Engineer: Which surface of the target does the binder cover?

Analyst: The target is a winged helix DNA-binding domain-containing protein from Polynucleobacter meluiroseus, possibly just one domain of it. The binder lies across a hydrophobic helix end and loop, a small polar patch, and a lysine-rich helix. All structures and outcomes here are model predictions, so experiments might show something different.

Engineer: The target sequence is: MEFINIMENTRFKKELPSYLRFIQLVESIGLMKLSPELDDLEAHLLDRIAINALSGTHVQIGEMLALSQLGSQATIHNRIKRLTANGYLSVRIDQADARRKYLIPTSLAKKRFDVLSKALNKAVLGA

The starting design, a 71-residue minibinder, is: MSISDLSEEQKEEIRRMARKAARLLKERGLYEDEVVQDAVVLFLQVPVYRKYGPVDVEEGDRFIRKVINSQ

Structure prediction before any mutation:
Amino acid sequence: MEFINIMENTRFKKELPSYLRFIQLVESIGLMKLSPELDDLEAHLLDRIAINALSGTHVQIGEMLALSQLGSQATIHNRIKRLTANGYLSVRIDQADARRKYLIPTSLAKKRFDVLSKALNKAVLGA
Amino acid sequence: MSISDLSEEQKEEIRRMARKAARLLKERGLYEDEVVQDAVVLFLQVPVYRKYGPVDVEEGDRFIRKVINSQ
């Protein structure tokens, strides 16, 4: 085994970067399989919707469907339906125009972000 | 809706899920891990929502946590 390979293996085994420790913690929680898992697209969509809501702007369903780099409209719509069915989103219909439907993160979504934030803090602080 | 609006059969099914989760936490040595327990309490509310509809999240949290902590 070359000296460089030994150094790389030793360094990696001694300490994981905090981001990888965070991923490891999240993965170990998911392995308990206590609820339907969010896939990567669901998690990404929920994150984007929540960021906008906290910035004071609620996202319309049509705006999410236009994100063609994330998938087809049918695929994105299916994931929004699953987020809603799982209790992470609710739909609010615009009072002035019933064709406008806004996606609102729920109290359950807020608790998800609180839990993930605690996990991130634990990974960063080594606690 | 409130947890009190659920039937006794529905409440007992939630208790059964919570007891199973507590057992899994103990088997993995994670029962005392506050972050993991918080995640488990959250995750158990997802199937409750799917099956019974929008139960108040804080009431659901207290109900589930009480069962887990009694194990």

How do they fit together?

Analyst: The binder's second helix runs across the site, from K122 and K118 on the target's lysine-rich helix to the patch around N86. Together with the first helix, it covers the target's hydrophobic I29, M32 and L34. The third helix meets target L108 and K111. Each step makes substitutions in the template, the best design so far.

Engineer: What does Y49E do, in the binder's second helix?

Analyst: The modelled interface deteriorates sharply. Y49 rests against target A85, N86 and G87, whereas the glutamate variant has no reliable placement. A broad ring probably covers these small residues in a way a flexible, charged side chain cannot.

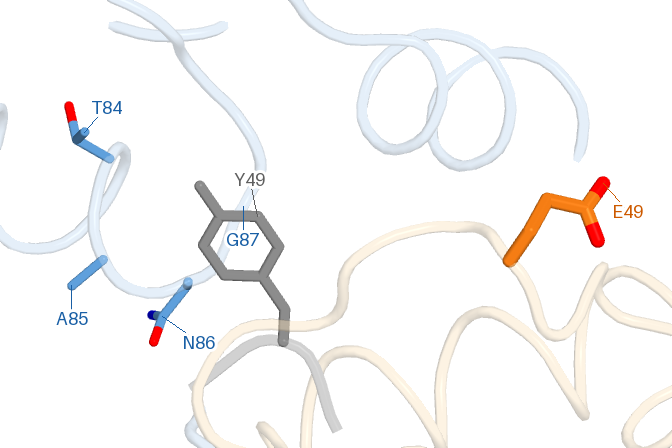
Y49E near target A85, N86 and G87, with the variant laid onto the template's pose, the old side chain gray, the new one orange and target residues blue. Throughout, dashed lines are the polar contacts of just the one model drawn; the text counts only contacts that most of the models share.

Engineer: And A21L/D38N?

Analyst: This is expected to be a much weaker binder, and its position becomes uncertain. In the template, first-helix A21 touches target L34 and second-helix D38 forms a salt bridge with target K118. Leucine may crowd the first site, and asparagine removes the charge at the second, but their effects cannot be separated.

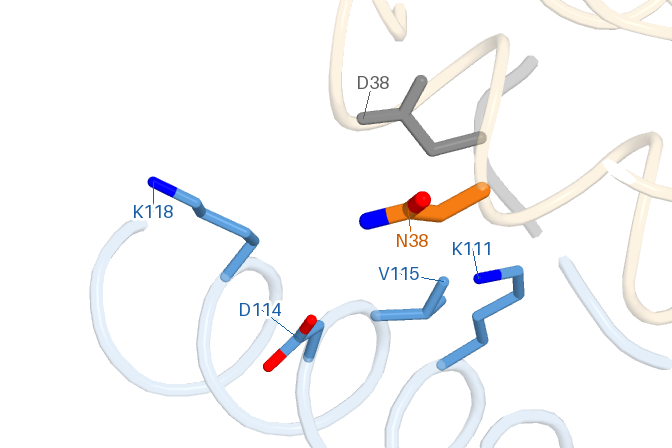
D38N near target K111, V115 and K118.

Engineer: How about R28L/V57N?

Analyst: Again the modelled interface deteriorates badly, leaving no dependable arrangement. The binder's R28 lies against target M32 from the first helix, and V57 against target S107, L108 and K111 from the third. Either shortening the arginine or making the valine polar could spoil that packing.

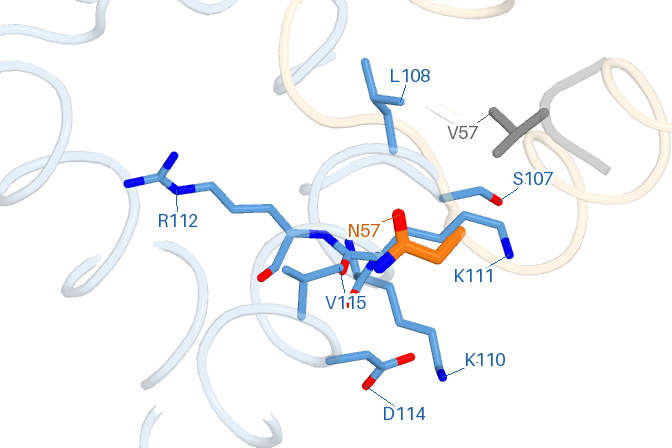
V57N near target S107, L108 and K111, with the variant laid onto the template's pose.

Engineer: What happens with D38F alone?

Analyst: The prediction is a far weaker binder with no settled position. Phenylalanine cannot make the salt bridge to target K118, and it adds bulk. Both replacements of D38 remove its charge, which suggests a small acid suits this spot.

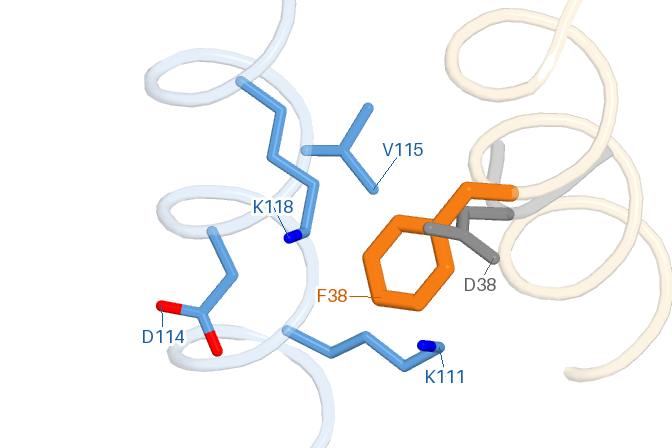
D38F near target K111, V115 and K118.

Engineer: What about Y49N?

Analyst: It causes a large deterioration in the modelled interface. The tyrosine's contacts with target A85, N86 and G87 give way to an uncertain placement. Since neutral asparagine fares as poorly as glutamate, losing the ring is a likelier explanation than charge.

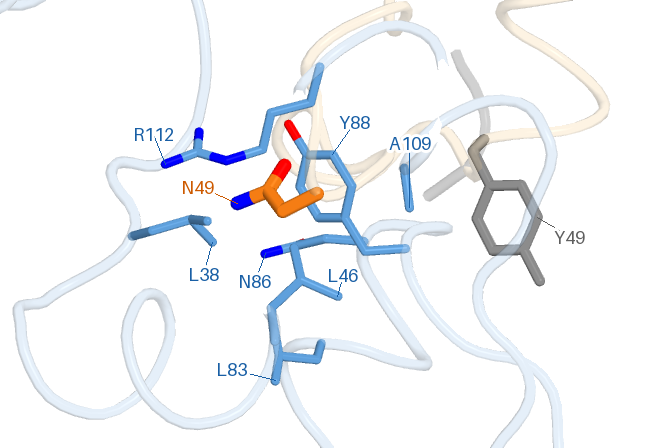
Y49N with target L83, N86 and Y88, with the variant laid onto the template's pose.

Engineer: And F43E, midway along the second helix?

Analyst: The modelled interface improves. Phenylalanine rests only on target I29, while glutamate keeps that contact and also hydrogen bonds to target S35. Binder L42 gains target V115 and L44 gains target L34, although V36 and Q45 lose their packing and D61 loses its salt bridge to target K111. A hydrogen-bond acceptor seems to suit the edge of this loop. F43E enters the template.

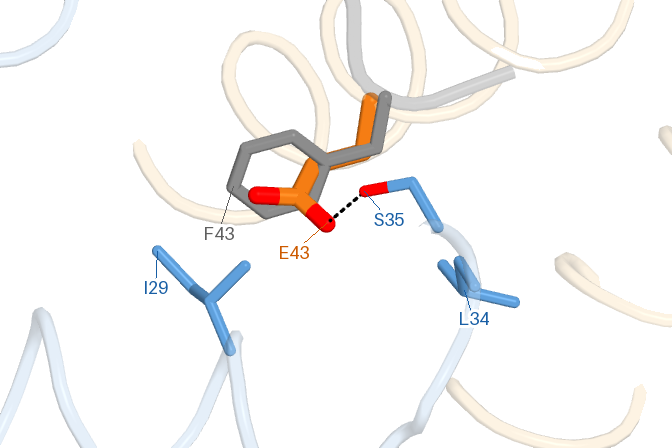
F43E beside target I29, L34 and S35.

Engineer: How does V35A/V40I compare with that template?

Analyst: It is expected to bind much more weakly. Binder V35 fits against target K118, A119 and K122, but alanine only grazes K122. Isoleucine at 40 keeps the valine's contacts with target M32 and L34, yet binder A21 loses L34, perhaps pushed away by the added bulk. Either substitution could be responsible, and new salt bridges from binder E34 and D61 do not compensate.

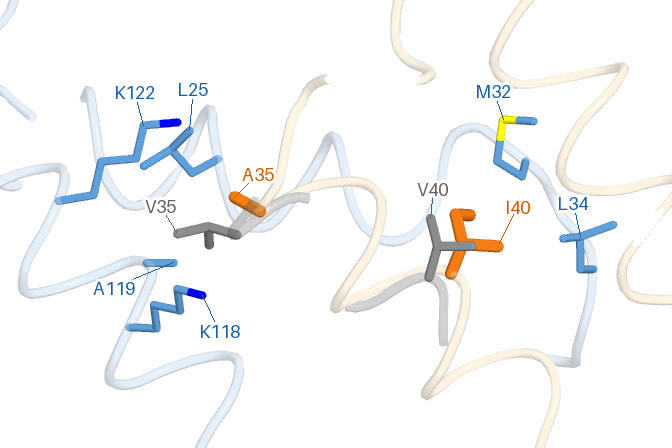
V35A/V40I with target M32, L34, K118, A119 and K122.

Engineer: What does L42F/E58S give?

Analyst: A weaker binder, by prediction. In the second helix, phenylalanine keeps the leucine's contacts with target L108, K111, R112 and V115 and adds Y88, but binder V46 loses Y88. In the third, serine gives up the E58 salt bridge to target K111. Binder D61 pairs with that lysine, while R65 brings a positive charge near it. Crowding, lost charge or both may be the cause.

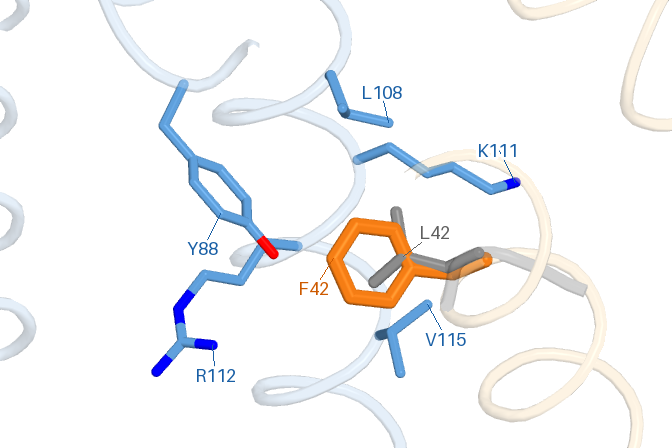
L42F among target Y88, L108, K111, R112 and V115.

Engineer: And L30K, in the loop after the binder's first helix?

Analyst: The modelled interface is essentially unchanged. Leucine and lysine both just brush target M32, so the position is probably peripheral. Elsewhere, binder D61 regains its salt bridge, V35 loses target K122, and E43 loses its hydrogen bond, so that bond alone may not explain glutamate's advantage. The template keeps leucine.

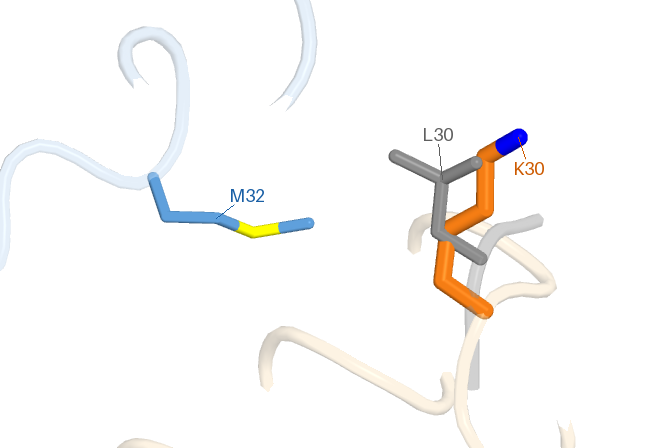
L30K beside target M32.

Engineer: What about L24Y/E43K?

Analyst: The modelled interface deteriorates. Lysine at 43 lies against target I29 and L34 but lacks the hydrogen bond to S35. Tyrosine at 24, in the first helix, engages target M32 more fully than leucine did, while binder L25 and R28 lose it. The ring may displace its neighbors, or the charge reversal may be unfavorable.

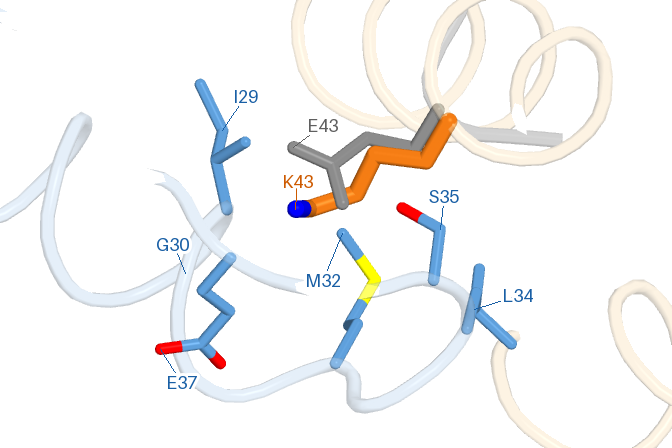
E43K near target I29, L34, S35 and E37.

Engineer: How does V46H/V57N fare?

Analyst: It is expected to be a far weaker binder, with no trustworthy placement. Second-helix V46 sits among target S35, N86 and Y88, where histidine may be too large. Asparagine again replaces the valine beside target S107, L108 and K111. V57N has now appeared in two sharp declines, but always with another substitution, so its role is unproven.

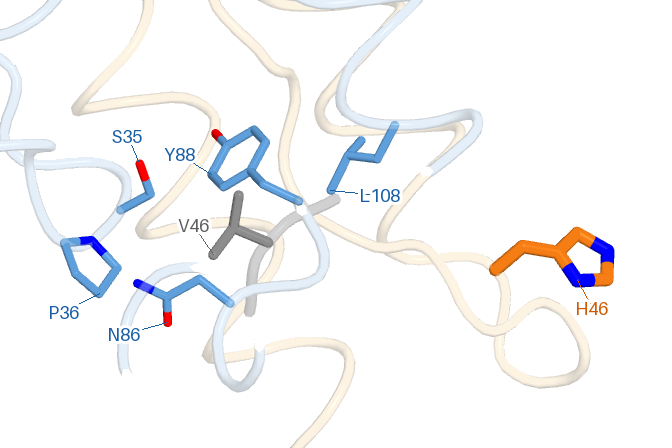
V46H near target S35, N86 and Y88, with the variant laid onto the template's pose.

Engineer: And V46S by itself?

Analyst: The modelled interface deteriorates, though less drastically. Serine hydrogen bonds to the backbone of target N86 but gives up the valine's packing against S35, N86 and Y88. Binder E43 also loses target I29, and L44 loses target L34. Filling this space with a compact nonpolar group appears to be worth more than the new bond.

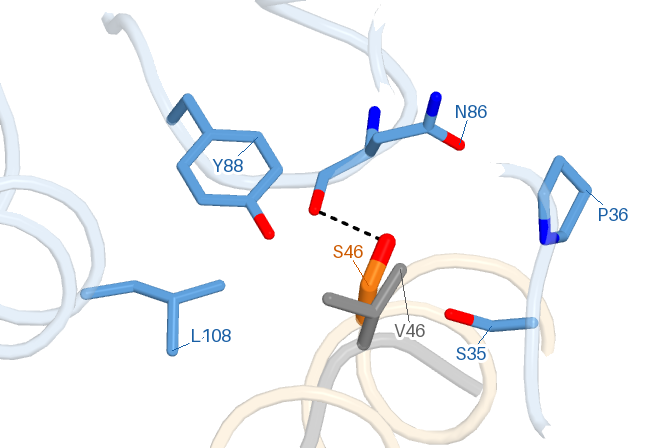
V46S near target S35, N86 and Y88.

Engineer: What does V40L do?

Analyst: Predicted binding becomes much weaker. Valine touches both target M32 and L34, whereas leucine keeps only L34. Binder A21 loses L34, as it did in the isoleucine variant, and V35 and L42 lose contacts on the target's lysine-rich helix. This suggests a tight fit, where one extra carbon can shift the binder.

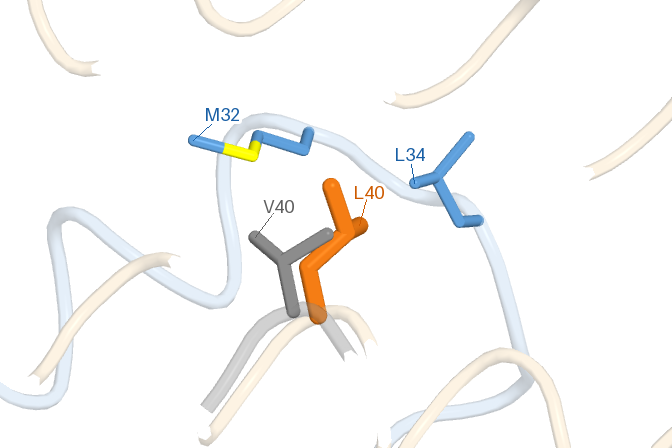
V40L beside target M32 and L34.

Engineer: And V36I, early in the second helix?

Analyst: The modelled interface holds about steady. Valine skims target L25, I29 and M32, and isoleucine settles against I29 with no other contacts changing. That closer contact brings no evident benefit, so the template stays.

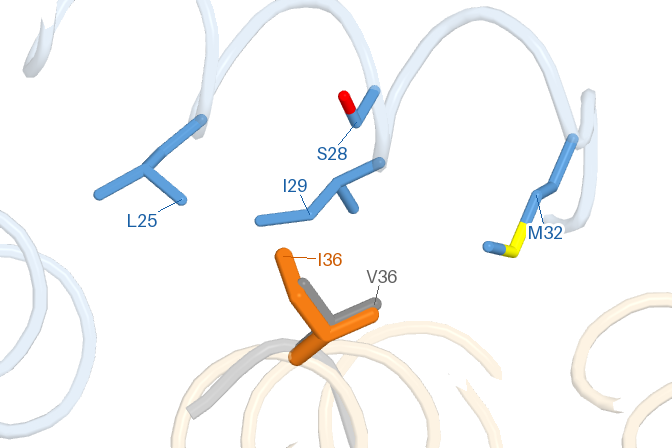
V36I near target L25, S28, I29 and M32.

Engineer: What comes of L24V/R28S?

Analyst: A weaker binder is expected. Valine at 24 makes fuller contact with target M32 and L34 than leucine did, but serine at 28 no longer reaches M32. Binder E43, L44 and V46 each lose some packing too. The arginine's long side chain may help cover the methionine, although neither replacement of R28 comes alone.

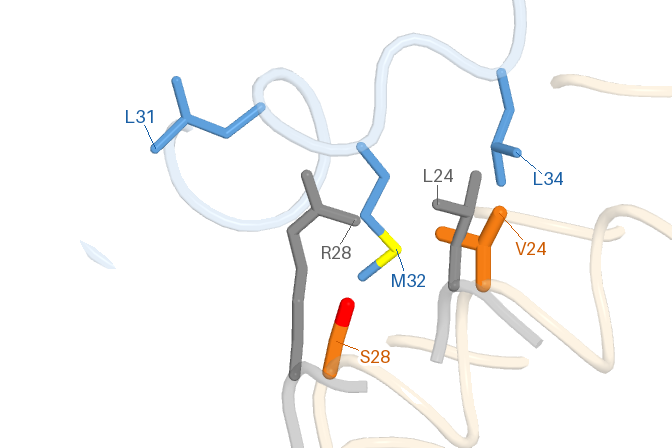
L24V/R28S near target L31, M32 and L34.

Engineer: How about V35G/E58K?

Analyst: The modelled interface deteriorates. Glycine gives up the valine's contacts with target K118, A119 and K122. Lysine at 58 cannot pair with target K111 and makes no lasting contact, while binder E43 loses its hydrogen bond. Both substitutions remove plausible anchors on the lysine-rich helix, so their shares are unclear.

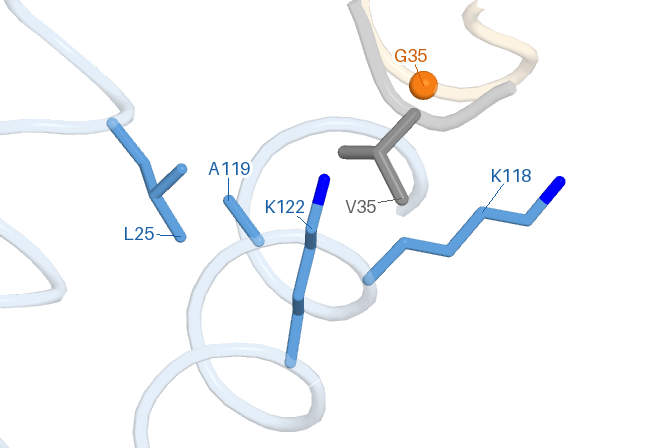
V35G near target L25, K118, A119 and K122.

Engineer: And V36A/A39G, both in the second helix?

Analyst: This is expected to be a stronger binder. Alanine at 36 only grazes target S28, and position 39 goes from resting on target I29 to brushing it. Binder E34 gains packing and a salt bridge with target K118, and V35 gains target L25. Meanwhile, binder A21 and L25 lose their packing and D33 loses its salt bridge to target K122. Smaller side chains may let the helix settle differently, but the contacts do not clearly explain the gain or assign it to either substitution. Both enter the template.

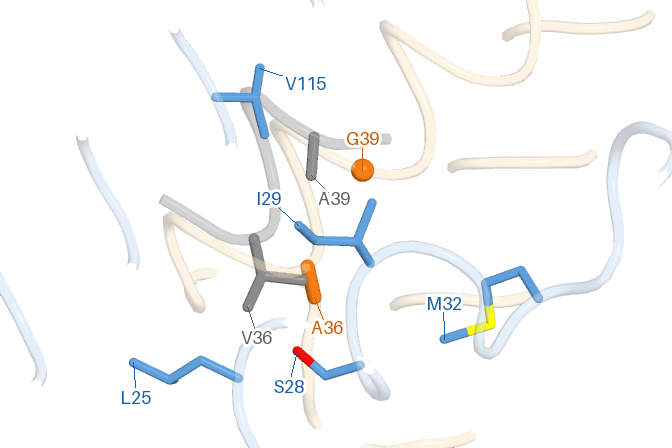
V36A/A39G near target L25, S28, I29 and M32.

Engineer: Which design is best overall?

Analyst: The one carrying V36A/A39G/F43E. Its modelled interface is confidently placed and greatly improved over the start. Its sequence is: MSISDLSEEQKEEIRRMARKAARLLKERGLYEDEVAQDGVVLELQVPVYRKYGPVDVEEGDRFIRKVINSQ

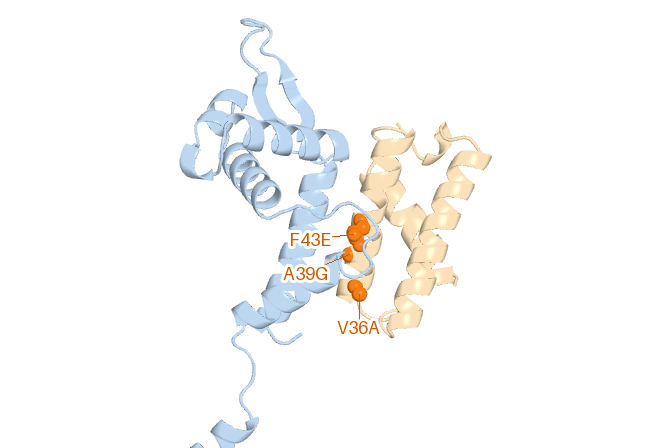
The whole final complex, with the target pale blue, the binder pale orange and side chains that differ from the start as orange spheres.

Engineer: What does this target want from a binder?

Analyst: The predictions favor a second helix whose side chains closely match the surface in size. The clearest preferences are tyrosine at 49 over target A85 to G87, valine at 40 against target M32 and L34, and valine at 46 beside target N86 and Y88. They also favor aspartate at 38 facing target K118, and glutamate at 43, which in the final design hydrogen bonds to the backbone of target L34 and S35.

Paired substitutions give more tentative support to small residues at 36 and 39, and to keeping binder R28, V35, L42, V57 and E58. Those cover target M32 and meet the lysine-rich helix with nonpolar packing and negative charge. Binder position 30 tolerates lysine.

The predictions argue against enlarging V40, swapping Y49 or V46 for smaller polar residues, and stripping away the acids that face the target's lysines. A new hydrogen bond or salt bridge is a poor guide when the packing around it is lost.